Side-chain changes in a minibinder against a DPANN nucleotidyltransferase domain

A phenylalanine sits in a loop of the target, its aromatic ring part of a surface otherwise rich in aspartates and glutamates. The target is a polymerase beta nucleotidyltransferase domain-containing protein from the DPANN group, and the binder is a 63-residue minibinder with two helices. Every structure and every effect on binding described here is a prediction, and nothing has been measured.

Target sequence: MDNLLKLVWVLGKNIKTSLPIRQLARDAEVPYATAYRTIEKNKNVFKIIKKGNIKLCSLNLEDSITKNYLILAERQQSDFFLEKNPQLNILKKELPKEDYACVLFGSRAEEEQRKKSDIDLCIINRNGAKNVKFSKYELLFKVDINPIYLAKKEFKIMLKEKEQNLAKEIIKKHIILYGEEYFWNIIFKNGI

Starting binder: SEKAKRVISILLLARRLILRPLQRAHERGEMSESQARRASYYVDALVARPILFVLEEDEKERQ

Structure prediction before any mutation:
């Protein structure tokens, strides 16, 4: 996996925050020296702010290229995850090519990958319609799929709320099966 | 508008009143953590819909 995109992925979990470079490197599973050099070479994507003796790194949200790197990082993570999850890769390939995002979250998206756990999906589209059905996949693979359909505007409202909710959980930990650009267009515009 | 803010506050209160029994059921061992979390996801979606409606109606009245 590309080390620049690993760093972007970690920062993308909270695009308005910063992390100490040592912590960022640990979380991205990138050697510290490599992480430091990658950040220094890509100041169009990264900002460094010195606070006392600690160097903090954040995303450069004023450069529009940063959104494109977030989309690429998302795709890299999704591809890496799906290589280890072939049933979900089959599900991904059957998703219709339309304007929406299909986002895996919950236990399957977390590090604890139990067999027979439910598949929690969030479908984000223009009006919250049930445009994707999963009954055929459920029967074929004998798994339960729990889809939640949200309109784009509903997802945006949930992101702006003060209290913890589904949308904030999804931002924190997820794998995008389809529609990485659709997803990040929502997040980048709303979060800026 | 003040009317819209009041309605949204009521909707968020209703959300908390629905979620509280789910949390208590989990604490009593009647519901697993994953079951309680999944139920809360559906509650979040249900509350977001009327909040969006209220905000859109408020926007129309201001135009």
């Amino acid at each position: 996996m590309d080390n620049l995109l690993k760093l972007v992925w970690v920062l993308g979990k909270n695009i308005k925050t910063s992390l100490p470079i040592r912590q960022l490197a640990r979380d991205a599973e990138v050697p510290y020296a490599t992480a430091y050099r990658t950040i220094e070479k890509n100041k169009n994507v990264f900002k460094i702010i010195k606070k006392g003796n600690i160097k903090l790194c954040s995303l450069n949200l004023e450069d529009s290229i940063t959104k494109n790197y977030l989309i690429l990082a998302e795709r890299q993570q999704s591809d890496f995850f799906l290589e280890k999850n072939p049933q979900l890769n089959i599900l991904k390939k059957e998703l219709p090519k339309e304007d929406y995002a299909c986002v895996l979250f919950g236990s399957r998206a977390e590090e604890e990958q139990r067999k027979k756990s439910d598949i929690d999906l969030c479908i984000i589209n223009r009006n919250g319609a049930k445009n994707v059905k999963f009954s055929k996949y459920e029967l074929l693979f004998k798994v339960d799929i729990n889809p939640i359909y949200l309109a784009k505007k509903e997802f945006k409202i949930m992101l702006k709320e003060k209290e913890q909710n589904l949308a904030k959980e999804i931002i924190k930990k997820h794998i995008i099966l389809y529609g990485e650009e659709y997803f990040w267009n929502i997040i980048f515009k709303n979060g800026i | 508008s003040e009317k819209a803010k009041r309605v949204i506050s009521i909707l968020l209160l209703a959300r908390r009143l629905i979620l509280r029994p789910l949390q208590r059921a989990h604490e009593r061992g009647e519901m697993s953590e994953s079951q309680a979390r999944r139920a809360s996801y559906y509650v979040d979606a249900l509350v977001a819909r009327p909040i969006l409606f209220v905000l859109e109606e408020d926007e129309k009245e201001r135009q």

That phenylalanine is the target's F105, and the binder's Y41 rests against it. Most starting contacts come from the binder's second helix, with R15 reaching over from the first. Each mutant is made from, and compared with, the best design so far, called the reference. Changed positions always belong to the binder.

(1) Were the binder to change R to M at position 16, R to H at 38 and A to L at 48, the predicted result would be a large loss of binding. The mutant has no reliable placement on the target. In the reference, R38 forms salt bridges with the target's D118 and D120, A48 fits against its E154 and M158, and R16 only grazes its E163. A shorter, mostly neutral histidine could forfeit the salt bridges, and leucine could crowd its site, but the effects cannot be separated. The changes are dropped.

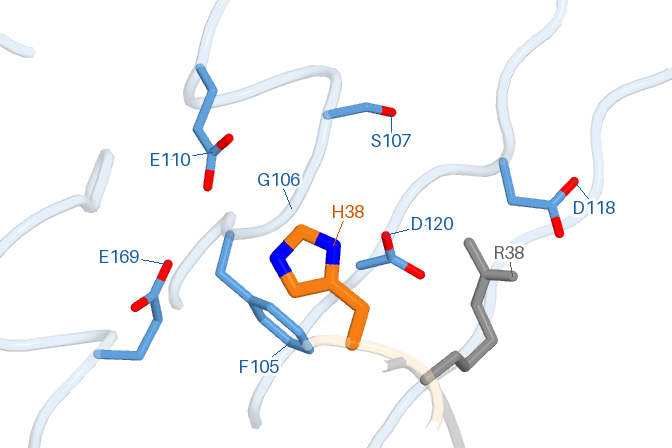
R to H at position 38 near the target's D118 and D120, with the old side chain gray, the new one orange and target residues blue. In every panel, a dashed line is a polar contact in that particular model; a bond that most other predictions lack is treated as absent in the text.

(2) A change is made from E to A at position 61, and the computed outcome is essentially unaltered binding. Neither residue, near the end of the second helix, holds a lasting contact with the target. Elsewhere, the binder's R16 settles against the target's E163 without evident benefit. The reference stands.

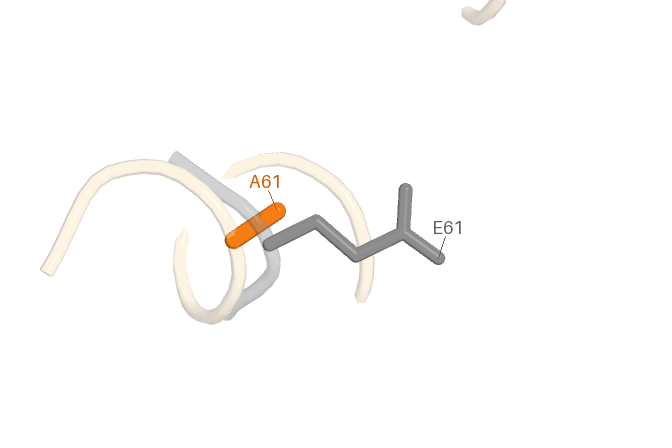
E to A at position 61, with no target residue close enough to draw.

(3) For L to E at position 52, the prediction is that binding falls sharply. L52, in the second helix, lies across the target's K153, E154 and I157, whereas the mutant finds no dependable pose. A carboxylate beside the acidic E154 and the nonpolar I157 is probably unwelcome, even with a lysine nearby. Leucine stays.

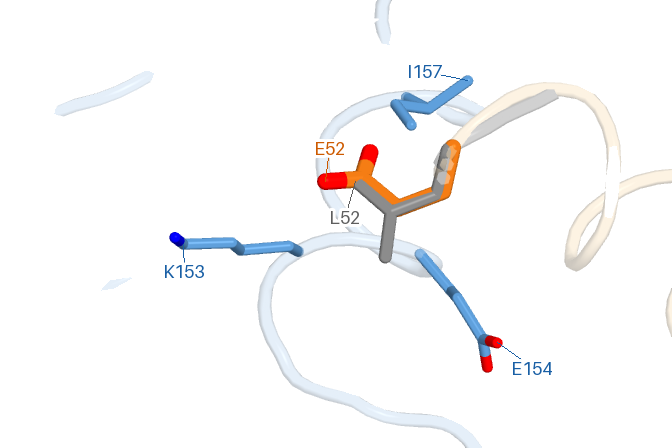
L to E at position 52, overlaid on the earlier design's pose beside the target's K153, E154 and I157.

(4) The binder with Y to W at position 41 is expected to bind far more avidly than the reference. Tyrosine lies against the target's F105, I148, L166 and E169, hydrogen bonding to the last. Tryptophan gives up I148, keeps the rest, hydrogen bond included, and reaches G106 and D120. The broader ring presumably fills this site better while still offering a donor to the glutamate. This mutant becomes the reference.

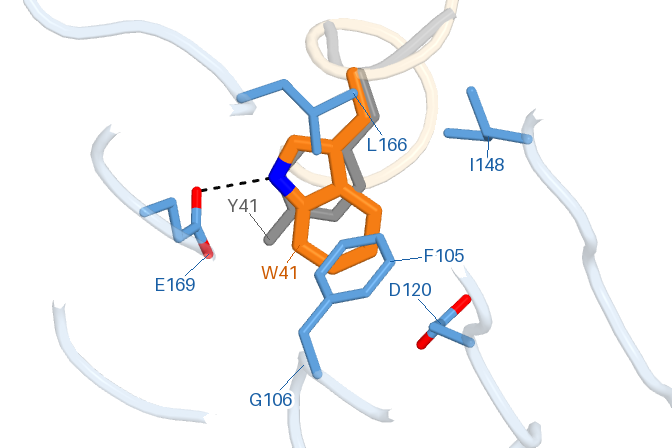
Y to W at position 41 among the target's F105, G106, D120, I148, L166 and E169.

(5) If we change L to K at position 12, R to Y at 15 and Y to D at 42, the model shows looser binding. K12 gains a salt bridge with the target's E161. However, Y15 loses the arginine's salt bridge to E163 and its hydrogen bond to the Q164 backbone, and D42 only brushes I148, where tyrosine had packed. These losses may outweigh the new charge pair, though none is tested alone. The reference is kept.

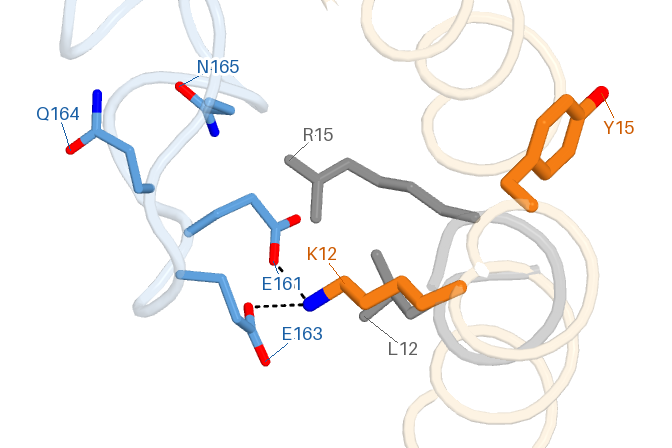
R to Y at position 15 and L to K at 12, near the target's E161, E163, Q164 and N165.

(6) Changing R to A at position 37 and L to H at 52 would bring a predicted loss of binding. Alanine cannot replace the salt bridges from R37 to the target's E110 and E169, while H52 touches the same residues as leucine. The binder's W41 also loses its hydrogen bond to E169, and Y42 leaves the target's I148. The missing arginine is the likelier cause, although histidine may contribute. Neither change is retained.

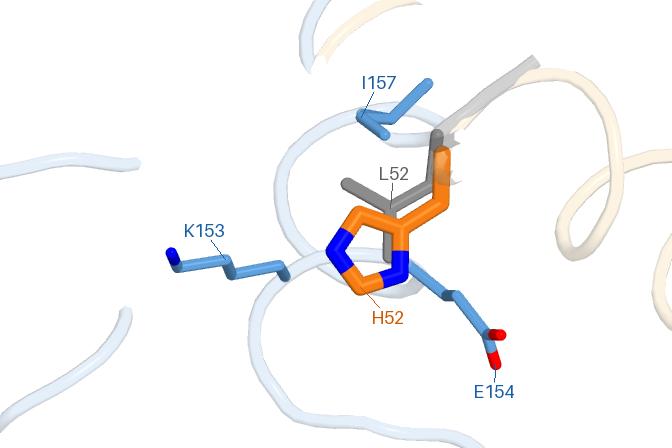
L to H at position 52 beside the target's K153, E154 and I157.

(7) The next mutant changes I to K at position 51 and L to F at 52, and its predicted binding declines. K51 trades packing on the target's I157 for a salt bridge with E161, and F52 keeps K153 and I157 but not E154. The binder also loses the salt bridges from R15 to the target's E163 and from E56 to its K153, and A48 parts from its M158. Such scattered losses suggest a shifted fit, and the mutant is set aside.

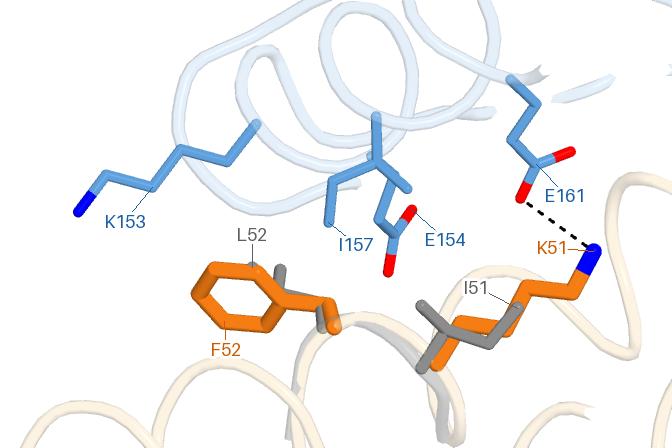
L to F at position 52 and I to K at 51, near the target's K153, E154, I157 and E161.

(8) With D to L at position 44, computed binding is down by a wide margin, and no trustworthy pose emerges. D44, in the middle of the second helix, nestles against the target's N165 and L166 and hydrogen bonds to the L166 backbone. Leucine's side chain cannot accept that bond, so it would probably cover a polar backbone group without satisfying it. Aspartate stays.

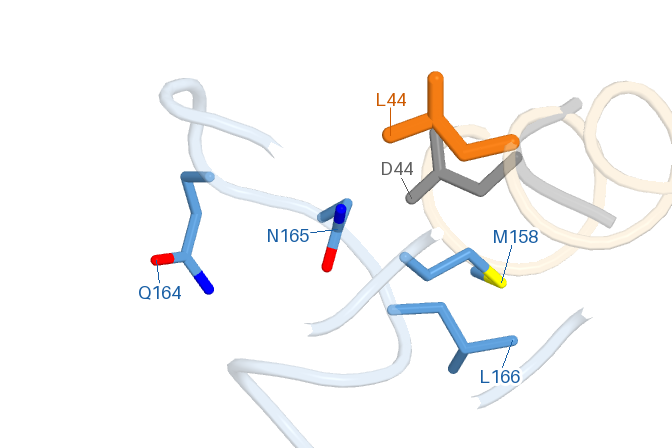
D to L at position 44, overlaid on the earlier design's pose near the target's M158, Q164, N165 and L166.

(9) The binder with L to Q at position 12 and P to G at 50 is predicted to bind more avidly than the reference. In the first helix, Q12 hydrogen bonds to the target's E161, which leucine scarcely reached, and R16 now leans on E163. Position 50 makes no persistent contact either way, though removing proline may ease strain in the second helix. Either change could be responsible, and both enter the new reference.

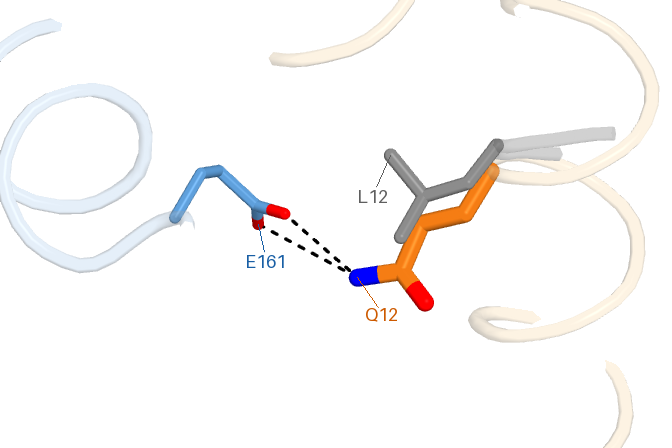
L to Q at position 12 beside the target's E161.

(10) If we change Q to E at position 35, the prediction is steady binding. This position in the second helix does not engage the target in either form, which may be why an added negative charge is tolerated. The binder's R16 slips off the target's E163 at no apparent cost. Glutamine is kept.

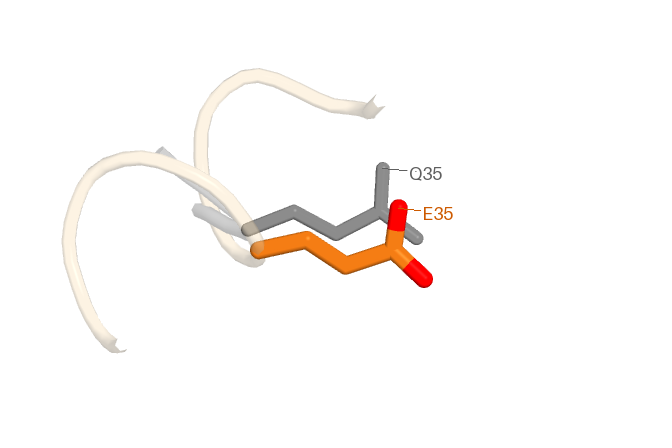
Q to E at position 35, with no target residue near enough to be shown.

(11) Were the binder to change P to A at position 21, E to V at 30 and A to W at 36, the predicted result would be improved binding. The positions lie in the first helix, the connecting loop and the second helix, respectively, and none holds onto the target before or after. The contacts therefore do not explain the gain. An effect on the binder's own fold is possible, since alanine suits a helix better than proline. All three changes are carried forward.

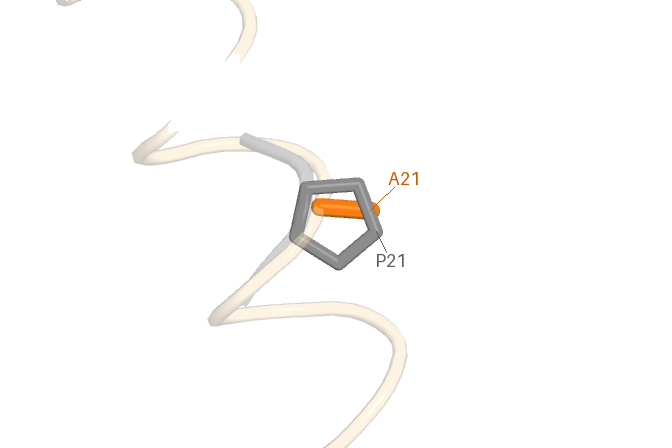
P to A at position 21, with no target residue within drawing range.

(12) Changes are made from A to R at position 45 and L to M at 52, and the modelled outcome is a decline in binding. R45 packs against the target's L150 and hydrogen bonds to the Y149 backbone, where alanine was barely in reach of the surface. M52 keeps leucine's partners, and the binder's W41 regains the target's I148. These added contacts do not account for the decline, and the reference is unchanged.

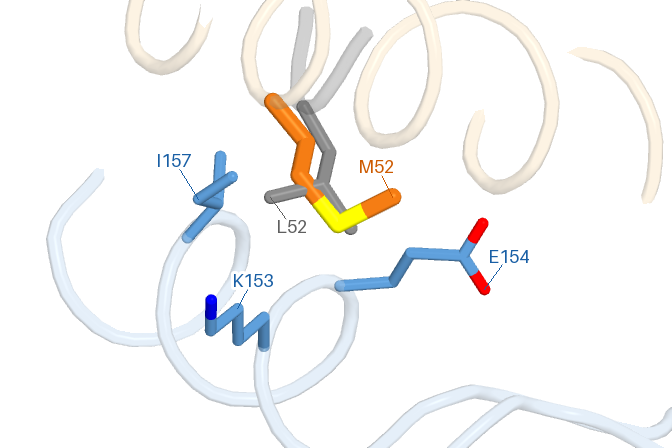
L to M at position 52 beside the target's K153, E154 and I157.

(13) For L to A at position 52, predicted binding is about flat. Alanine reaches only the target's K153, giving up E154 and I157, and the binder's E56 loses its salt bridge to K153. Leucine's packing thus seems to contribute little in this reference. The failure of glutamate in mutant 3 then probably reflects the charge introduced more than the leucine removed. The change is not adopted.

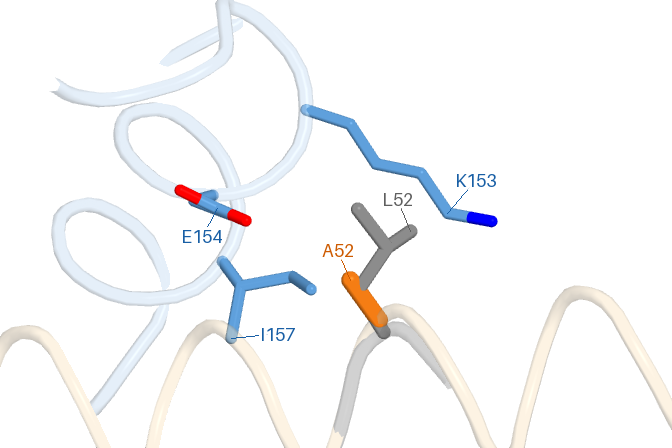
L to A at position 52 near the target's K153, E154 and I157.

(14) The binder with W to F at position 41, D to L at 44 and L to Y at 52 is expected to bind far less avidly than the reference. It has no convincing pose. Phenylalanine is smaller than tryptophan and cannot donate a hydrogen bond to the target's E169, while leucine again removes the side-chain bond to the L166 backbone. Since the change at 44 was enough to undo the pose in mutant 8, little can be concluded about the other two. All are discarded.

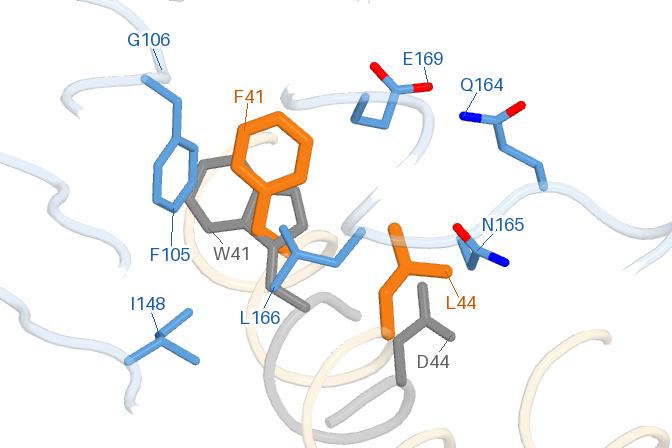
W to F at position 41 and D to L at 44, near the target's F105, N165, L166 and E169.

(15) If we change only L to Y at position 52, computed binding holds roughly level. Tyrosine covers the target's K153, E154 and I157 as leucine does, although the binder's E56 again parts from K153. The position evidently has room for a ring, making it an unlikely source of the previous mutant's loss. The reference remains.

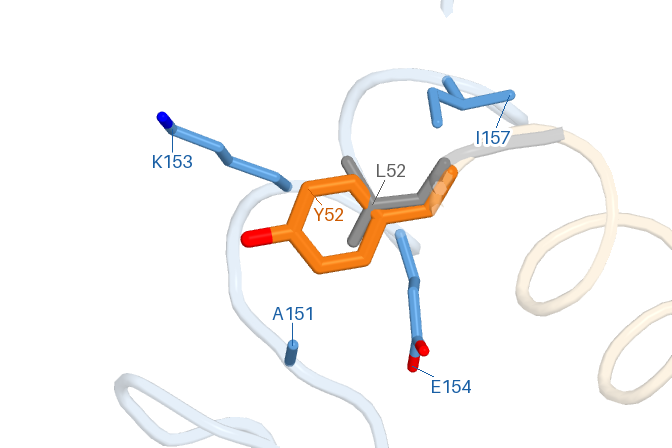
L to Y at position 52 beside the target's A151, K153, E154 and I157.

(16) Changing A to G at position 48 would give a predicted loss of binding. Alanine's methyl group sits against the target's E154 and M158, which glycine hardly meets. A new backbone hydrogen bond between the binder's R49 and the target's E154 does not make up for it. Glycine probably leaves a gap, and it may also loosen the helix. Alanine is retained.

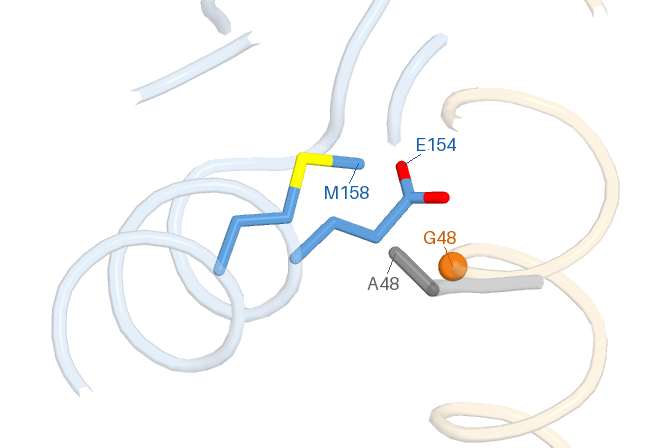
A to G at position 48 beside the target's E154 and M158.

(17) This mutant changes R to G at position 49 and L to Y at 55, and predicted binding is much the same. Glycine surrenders the arginine's salt bridge with the target's E154 and its hydrogen bond to the Y149 backbone, and the binder's E56 also lets go of K153. Y55, meanwhile, packs on the target's I157, which leucine only skims. Either the effects cancel or each is small. The reference stays.

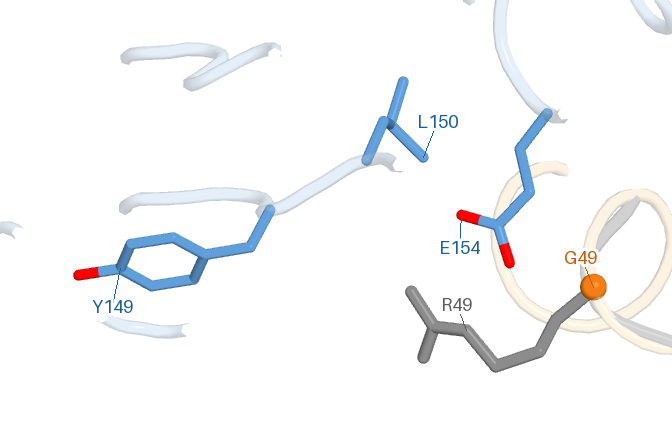
R to G at position 49 near the target's Y149, L150 and E154.

(18) For K to E at position 3, Y to R at 42 and L to N at 52, the forecast is about flat binding. Position 3 remains out of contact. R42 hydrogen bonds to the target's P147 backbone, whereas Y42 has no stable partner in this reference. N52 keeps the target's E154 and I157 but loses K153, and the binder's R38 no longer packs on N146. A neutral polar residue seems acceptable at 52, at least in this company. None of the changes is kept.

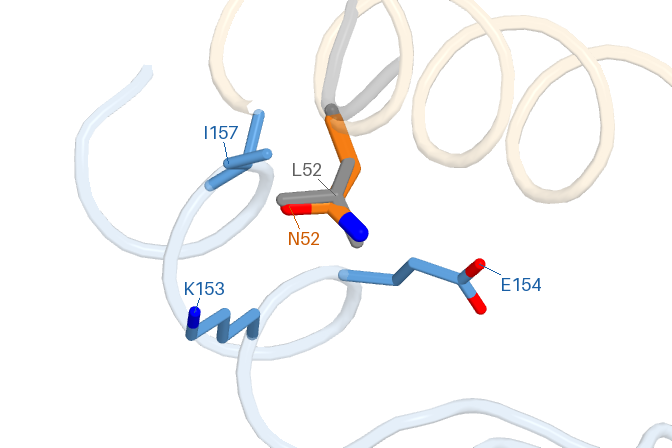
L to N at position 52 beside the target's K153, E154 and I157.

The best design overall is mutant 11, which has a confidently modelled interface and is predicted to bind far better than the start. It carries W41 from mutant 4, Q12 and G50 from mutant 9, and its own A21, V30 and W36.

Final binder: SEKAKRVISILQLARRLILRALQRAHERGVMSESQWRRASWYVDALVARGILFVLEEDEKERQ

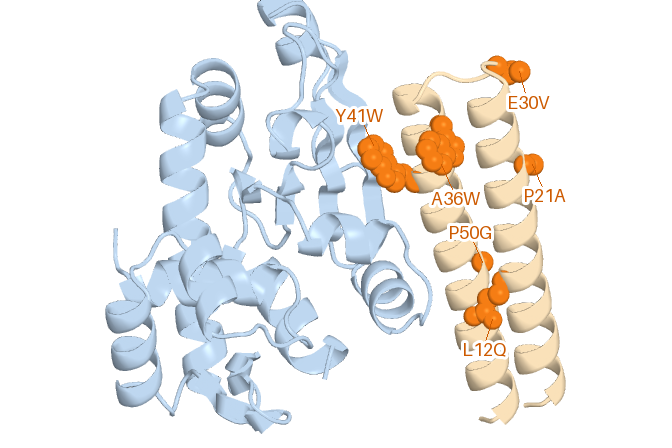
The final complex, with the target pale blue, the binder pale orange and side chains that differ from the start as orange spheres.

The predictions favor a binder built around positions 41, 44 and 48, each supported by a change made alone. Position 41 does best with tryptophan, a broad ring that meets the target's F105 and L166 and hydrogen bonds to E169. Position 44 favors aspartate as a partner for the L166 backbone, and position 48 favors alanine against E154 and M158.

Around this core, the models favor arginines facing the target's acids: R15 with E163, R37 with E110 and E169, and R38 with D118 and D120. The evidence here is less direct, since each is replaced only alongside other changes. Glutamine at 12, facing E161, and the removal of the helical prolines likewise accompany gains without being isolated. Position 52 is permissive, accepting alanine or tyrosine in place of leucine, and the salt bridge from E56 appears dispensable.

The changes to avoid are leucine at 44, glycine at 48, glutamate at 52 and, more tentatively, the loss of those arginines. An extra salt bridge or hydrogen bond at the edge of this site does not by itself ensure better predicted binding.